Engineer: Which surface of the target does this binder cover?

Analyst: Several strands, a neighbouring helix and adjoining loops of a HicB-like antitoxin domain protein from Nitrososphaera viennensis. The 73-residue minibinder meets them mainly with its N-terminal loop, first strand and second helix. All structures and outcomes here are computed, with no experimental confirmation.

Engineer: The target sequence is: MALYNFTIKIEYEDGWYSVQCAELPGAVSQGKTLDEAMANIKEAIEGYIEAFPQEFQKVRSKVQVKNKVLEQKTVIEISSA

The starting binder, our current lead, is: QNSFSNRKNRFVFRFPLKSGGLLQLEFDAKNYSPEEIVKEILREYKKHEPNASEEEIKRAEKYAKRQVYKFFQ

Predicted structure:
């Protein structure tokens, strides 16, 4: 299991959100709400990686979450200040 | 048209080329059925990727269908 952090470009025009993965620019989607557009681009990225795995390999090291220390910090709740 | 322009009557589909870069296809969606668009996407994919395996073609087709049907929903 590995985690990947993709950058999403977001545009809003004429009542629609348009979204694109910056690292996989062929992956695009849209939605009437931002939540819908973000769910749709996640699906598009998953499908794109499945269809074109070589494109993902080209950017894998750039987008992979590599530091277990950072992941542990995310799971450990911040004590009250 | 660099705003991801996948809206209303304009459907844009992109696929990567093994040689590098993207091939972009644009369709006037009111003139084509979803099935016609998928067929044309696959025709262009096979033309530009003549060495694609049967599995690569199936995966590209699956992705194309998902994108087209989401646009036409």
């Amino acid at each position: 299991m590995a985690l990947y952090n993709f950058t999403i470009k977001i545009e809003y025009e004429d009542g629609w959100y348009s979204v694109q993965c910056a690292e996989l620019p062929g992956a695009v989607s849209q939605g009437k709400t931002l939540d819908e557009a973000m769910a749709n681009i996640k699906e598009a990225i998953e499908g794109y990686i499945e269809a074109f795995p070589q494109e993902f390999q080209k950017v894998r090291s750039k987008v992979q979450v590599k530091n277990k220390v950072l992941e542990q910090k995310t799971v450990i709740e911040i004590s009250s200040a | 048209q660099n705003s991801f322009s996948n809206r209303k009557n304009r459907f844009v589909f992109r696929f990567p080329l093994k040689s590098g870069g993207l091939l972009q296809l644009e369709f006037d969606a009111k003139n084509y059925s979803p099935e016609e668009i998928v067929k044309e996407i696959l025709r262009e994919y096979k033309k530009h990727e003549p060495n694609a395996s049967e599995e690569e073609i199936k995966r590209a087709e699956k992705y194309a269908k998902r994108q087209v049907y989401k646009f036409f929903q």

Binder Phe15, in the first strand, rests against target Phe52. Is binding worse or better with Phe15Glu?

Analyst: Worse, by prediction. No reliable pose emerges, perhaps because a charged carboxylate suits this aromatic neighbour poorly.

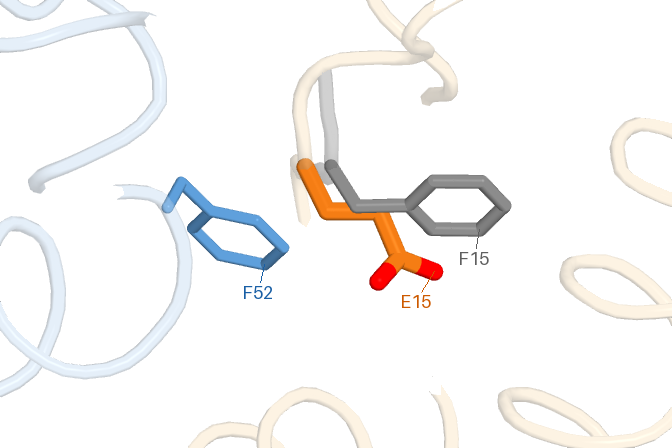
Phe15Glu beside target Phe52, with the old side chain gray, the new one orange and target residues blue. The close-ups each come from a single predicted structure, whose polar contacts are dashed; only those that persist from model to model count as bonds in the text.

Engineer: Binder Arg59, in the second helix, lies against target Ala51. Does Arg59Ile retain, exceed or fall short of the current lead's binding?

Analyst: It is predicted to fall far short, with no dependable placement. Isoleucine, branched and uncharged, may lack the reach and polarity this acidic target helix calls for.

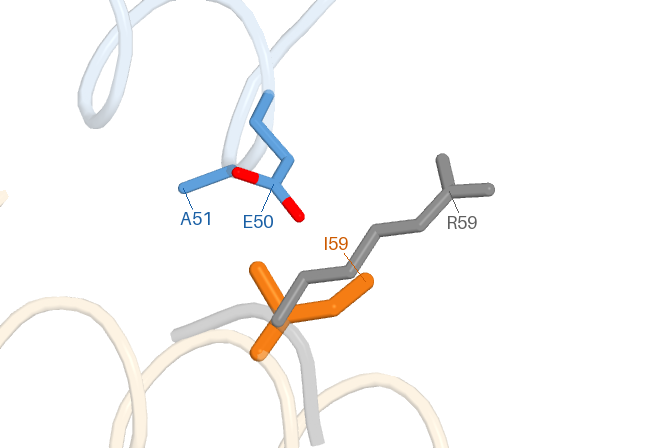
Arg59Ile with target Glu50 and Ala51.

Engineer: In the binder's first strand, Arg14 hydrogen-bonds to the target backbone at Pro25 and touches Gly26, while Pro16 nestles against target Tyr48, Phe52 and Glu55. True or false: Arg14Val/Pro16Trp changes binding very little.

Analyst: False; predicted binding deteriorates sharply, and the pose becomes uncertain. Valine's side chain cannot hydrogen-bond, and tryptophan may crowd proline's niche. Either could be responsible.

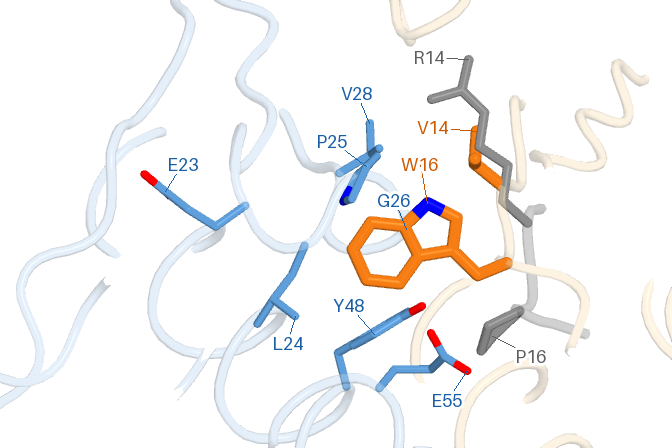
Arg14Val/Pro16Trp with target residues including Pro25, Gly26, Tyr48 and Glu55.

Engineer: Lys8, in the binder's N-terminal loop, has no consistent target contact. Where does Lys8Pro stand relative to the current lead?

Analyst: Far ahead in predicted binding, so it becomes the current lead. Pro8 sits against target Trp16. Proline rings pair well with aromatic faces, and the restricted backbone may also steady the loop.

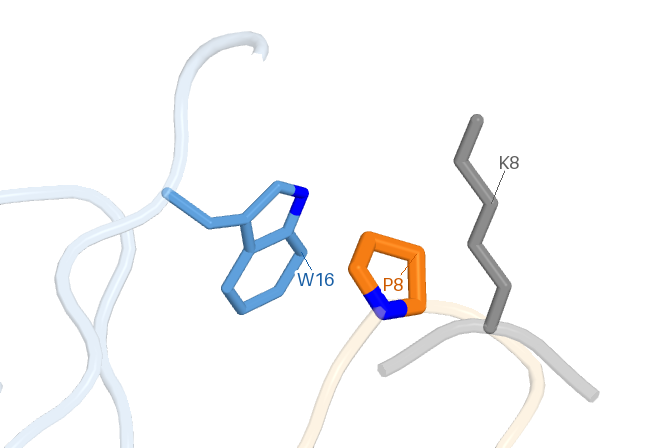
Lys8Pro beside target Trp16.

Engineer: Binder Tyr45, in the first helix, grazes target Phe52, and binder Gln67, in the second, brushes target Val28 and Ala44. True or false: Tyr45Phe/Gln67Asn costs some binding.

Analyst: True, and the predicted loss is large. Phe45 still grazes target Phe52, Asn67 reaches only target Val28, and binder Ala60 leaves target Phe52. These small changes don't explain so large a drop.

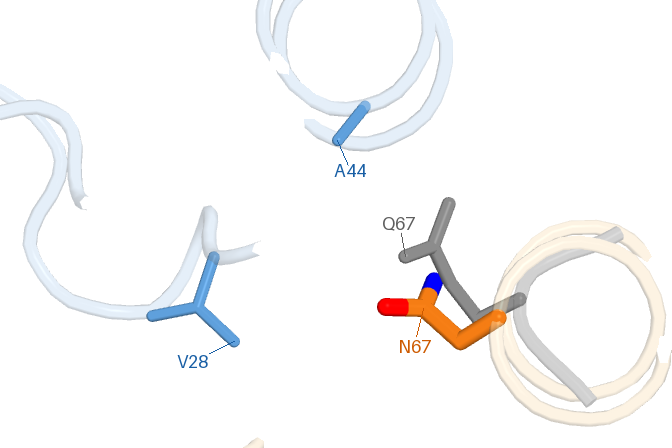
Gln67Asn with target Val28 and Ala44.

Engineer: Binder Ser5, in the loop, has no regular partner. Arg14 keeps its bond to target Pro25 and now touches target Gly26 and Val28. Your verdict on Ser5Asn/Arg14Gln: tighter, looser or the same?

Analyst: Much looser, as modelled, without a trustworthy pose. Glutamine may be too short for arginine's hydrogen bond, though the two substitutions aren't separated here.

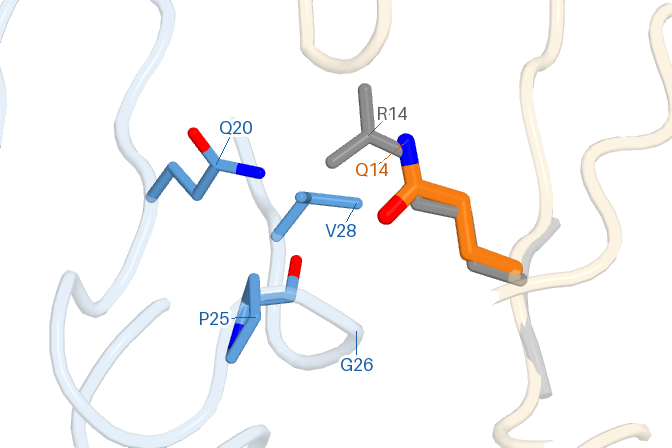
Arg14Gln with target Gln20, Pro25, Gly26 and Val28.

Engineer: Binder Phe15 and Pro16 both contact target Phe52, with Pro16 also meeting target Tyr48 and Glu55. Is binding worse or better with Phe15Tyr/Pro16Asn?

Analyst: Far worse in the prediction, and the binder cannot be placed reliably. Both substitutions add polarity beside an aromatic patch that probably prefers nonpolar partners.

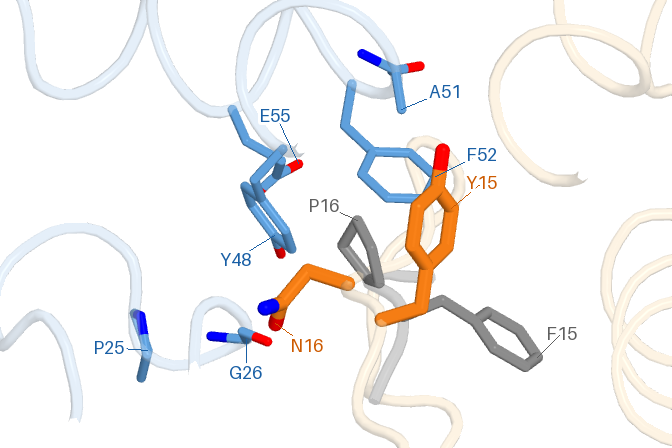
Phe15Tyr/Pro16Asn overlaid on the earlier design's pose, with target residues including Tyr48, Phe52 and Glu55.

Engineer: Binder Pro16 occupies that same patch, and Gln67 lightly touches target Val28 and Ala44. Does Pro16Val/Gln67Leu retain, exceed or fall short of the current lead's binding?

Analyst: Its computed binding falls far short. The pose shifts, putting Val16 against target Pro25 and Leu67 against target Ala44. Binder Arg14 and Arg66 gain polar contacts, while binder Leu22 and Ala60 lose packing. Proline may help seat the binder on the aromatic patch, but Leu67 could share the blame.

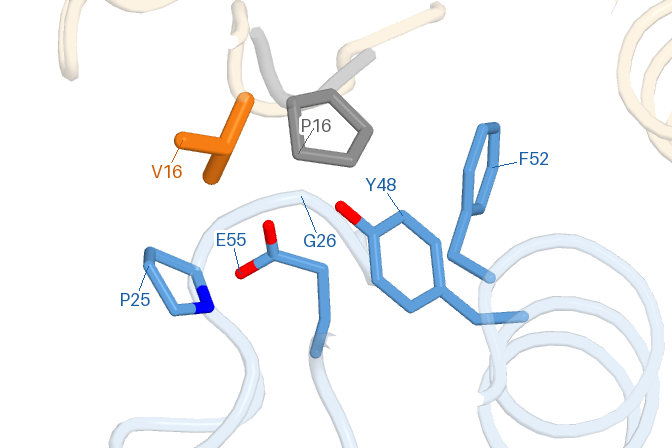
Pro16Val with target Pro25, Gly26, Tyr48, Phe52 and Glu55.

Engineer: In the current lead, binder Arg59 touches target Ala51 and hydrogen-bonds to the backbone of target Glu50. True or false: Arg59Tyr changes binding very little.

Analyst: False; expected binding drops steeply, leaving no convincing pose. Like isoleucine, tyrosine probably cannot replace arginine's flexible reach and positive tip.

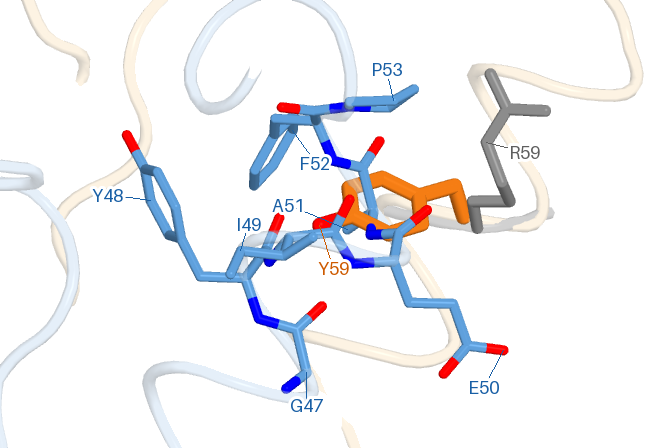
Arg59Tyr overlaid on the earlier design's pose, with target residues including Glu50, Ala51 and Phe52.

Engineer: Binder Ser3, in the loop, has no lasting contact, while Arg14 engages target Pro25, Gly26 and Val28. Where does Ser3Ala/Arg14Gln stand?

Analyst: Far behind the current lead in predicted binding. Ala3 stays unengaged and Gln14 keeps only target Gly26, though binder Phe4 gains target Glu11. Every variant replacing Arg14 fares badly, suggesting its hydrogen bond matters, but each carries another substitution.

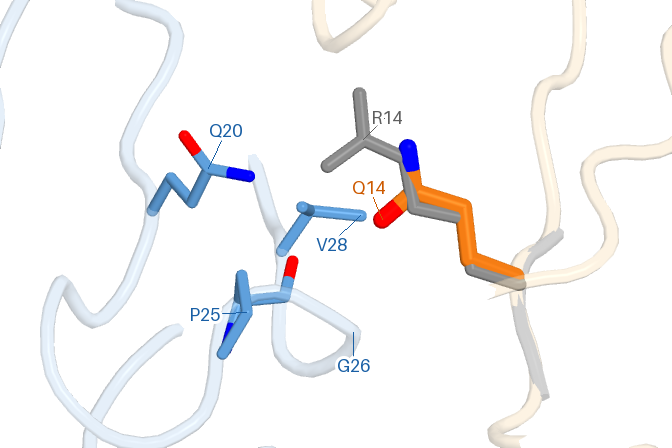
Arg14Gln among target Gln20, Pro25, Gly26 and Val28.

Engineer: Binder Ser5 still lacks a stable contact. True or false: Ser5Val costs some binding.

Analyst: False; it gains predicted binding and joins Pro8 in the current lead. Val5 only skims target Glu11 and Ser18, which explains little. Its branching may favor an extended backbone beside the target's strands.

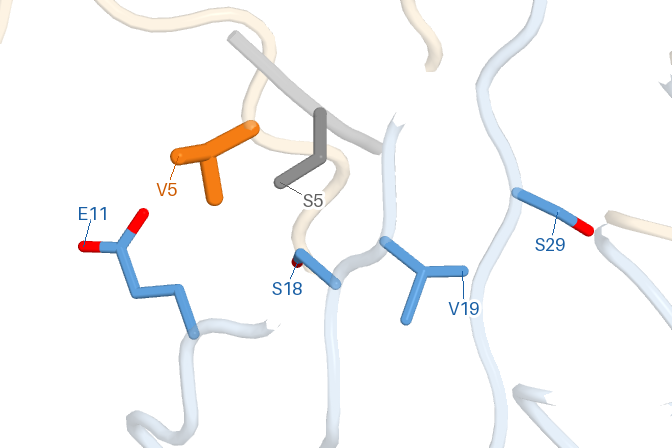
Ser5Val with target Glu11, Ser18, Val19 and Ser29.

Engineer: Given that light touch on target Glu11 and Ser18, is Val5Ile tighter, looser or the same?

Analyst: About the same, by prediction, so valine stays. Isoleucine presses more fully against both residues, but the extra contact apparently adds little to what a branched side chain already provides.

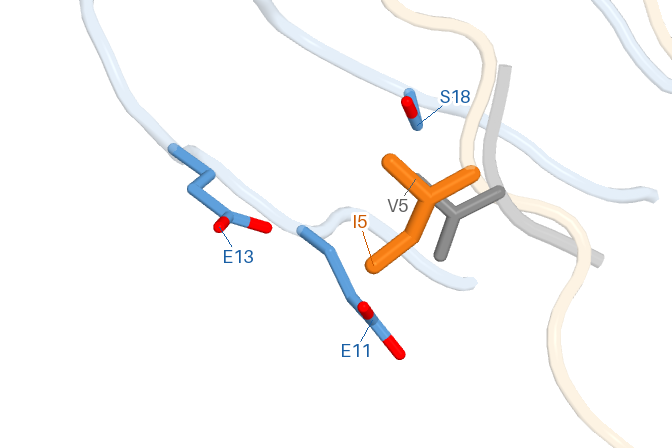
Val5Ile with target Glu11, Glu13 and Ser18.

Engineer: In the binder's loop, Phe4 covers target Ser18, Val19 and Gln20. Asn6 makes backbone hydrogen bonds with target Trp16 and Ser18, and also bonds to target Gln30. Is binding worse or better with Phe4Trp/Asn6Met?

Analyst: Better, as modelled, and both enter the current lead. Trp4 keeps phenylalanine's partners, adds target Lys9, Glu11 and Val28, and hydrogen-bonds to target Gln20. Met6 keeps the backbone bond to target Ser18 and lies along target Val28, Ser29 and Gln30. Binder Val5 settles against target Glu11, while binder Lys70 loses its hydrogen bond to target Asn40. Broader coverage of the strands probably outweighs the lost bonds, though neither substitution can be credited alone.

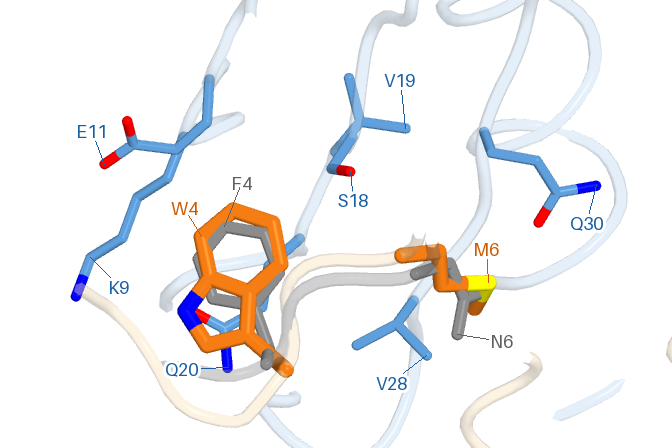
Phe4Trp/Asn6Met with target residues including Lys9, Glu11, Ser18, Gln20, Val28 and Gln30.

Engineer: Binder Arg66, in the second helix, forms a salt bridge with target Glu50. Does Arg66Lys retain, exceed or fall short of the current lead's binding?

Analyst: It is predicted to roughly retain it, and arginine stays. Lys66 holds no consistent contact, so that bridge seems dispensable, perhaps because binder Lys62 also pairs with target Glu50.

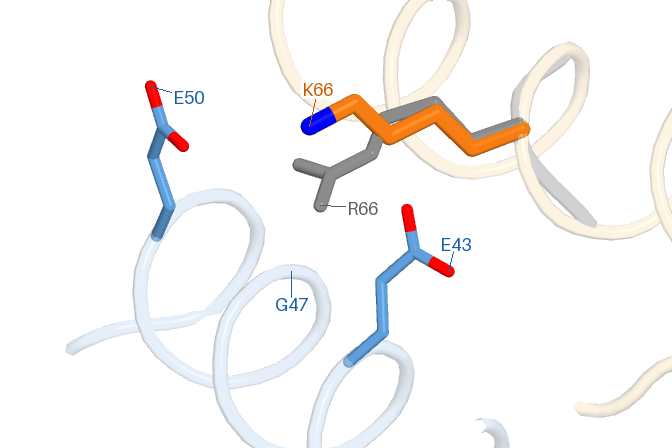
Arg66Lys with target Glu43, Gly47 and Glu50.

Engineer: Binder Met6 engages target Ser18 and Val28 through Gln30. Tyr63, in the binder's second helix, leans on target Ala44, Gly47, Tyr48, Ala51 and Phe52. True or false: Met6Glu/Tyr63Phe changes binding very little.

Analyst: False; computed binding weakens. Phe63 keeps tyrosine's partners, but Glu6 disengages, and binder Trp4, Val5 and Lys70 each lose some packing. That suggests a negative charge suits position 6 poorly, although the missing tyrosine hydroxyl could contribute.

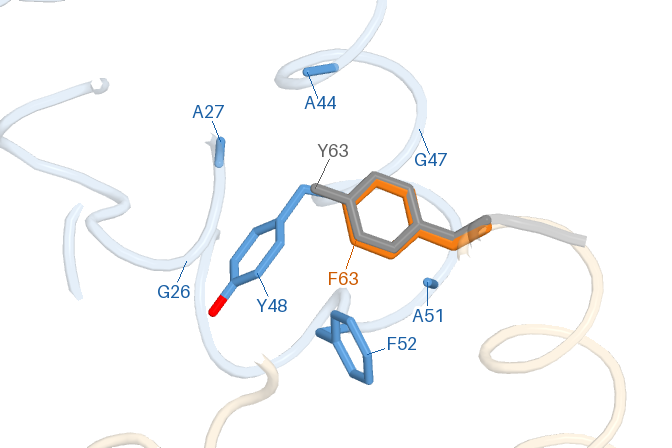
Tyr63Phe with target residues including Ala44, Gly47, Tyr48, Ala51 and Phe52.

Engineer: Further along that binder helix, Lys70 touches target Asn40 and forms a salt bridge with target Glu43. Where does Lys70Tyr stand?

Analyst: Behind the current lead in expected binding. Tyr70 merely rests on target Glu43. Losing the charge pair probably hurts, even though binder Arg66 now bridges to that glutamate.

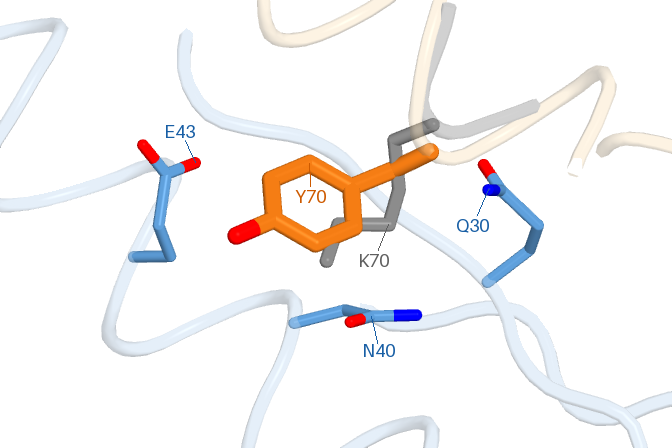
Lys70Tyr with target Gln30, Asn40 and Glu43.

Engineer: Which design is best overall?

Analyst: Phe4Trp/Ser5Val/Asn6Met/Lys8Pro, with a confidently modelled interface and far better predicted binding than the start. Its sequence is: QNSWVMRPNRFVFRFPLKSGGLLQLEFDAKNYSPEEIVKEILREYKKHEPNASEEEIKRAEKYAKRQVYKFFQ

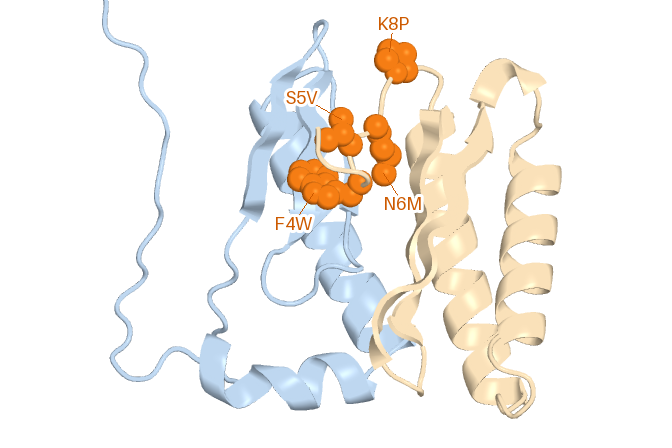
The whole final complex, with the target pale blue, the binder pale orange and side chains that differ from the start as orange spheres.

Engineer: What does this target want from a binder?

Analyst: Along the target's strands, the predictions favor a largely nonpolar binder loop: proline at 8 against target Trp16, valine or isoleucine at 5, and tryptophan at 4 together with methionine at 6.

Elsewhere they favor keeping binder Arg14 and Arg59 for hydrogen bonds to the target backbone, Phe15, Pro16 and an aromatic ring at 63 around target Phe52, and a positive charge at 70 facing target Glu43. Binder position 66 accepts arginine or lysine.

They disfavor glutamate at binder position 15, isoleucine or tyrosine at 59, and tyrosine at 70. On evidence from paired substitutions only, they also discourage glutamate at 6 and replacing Arg14, Pro16 or Gln67.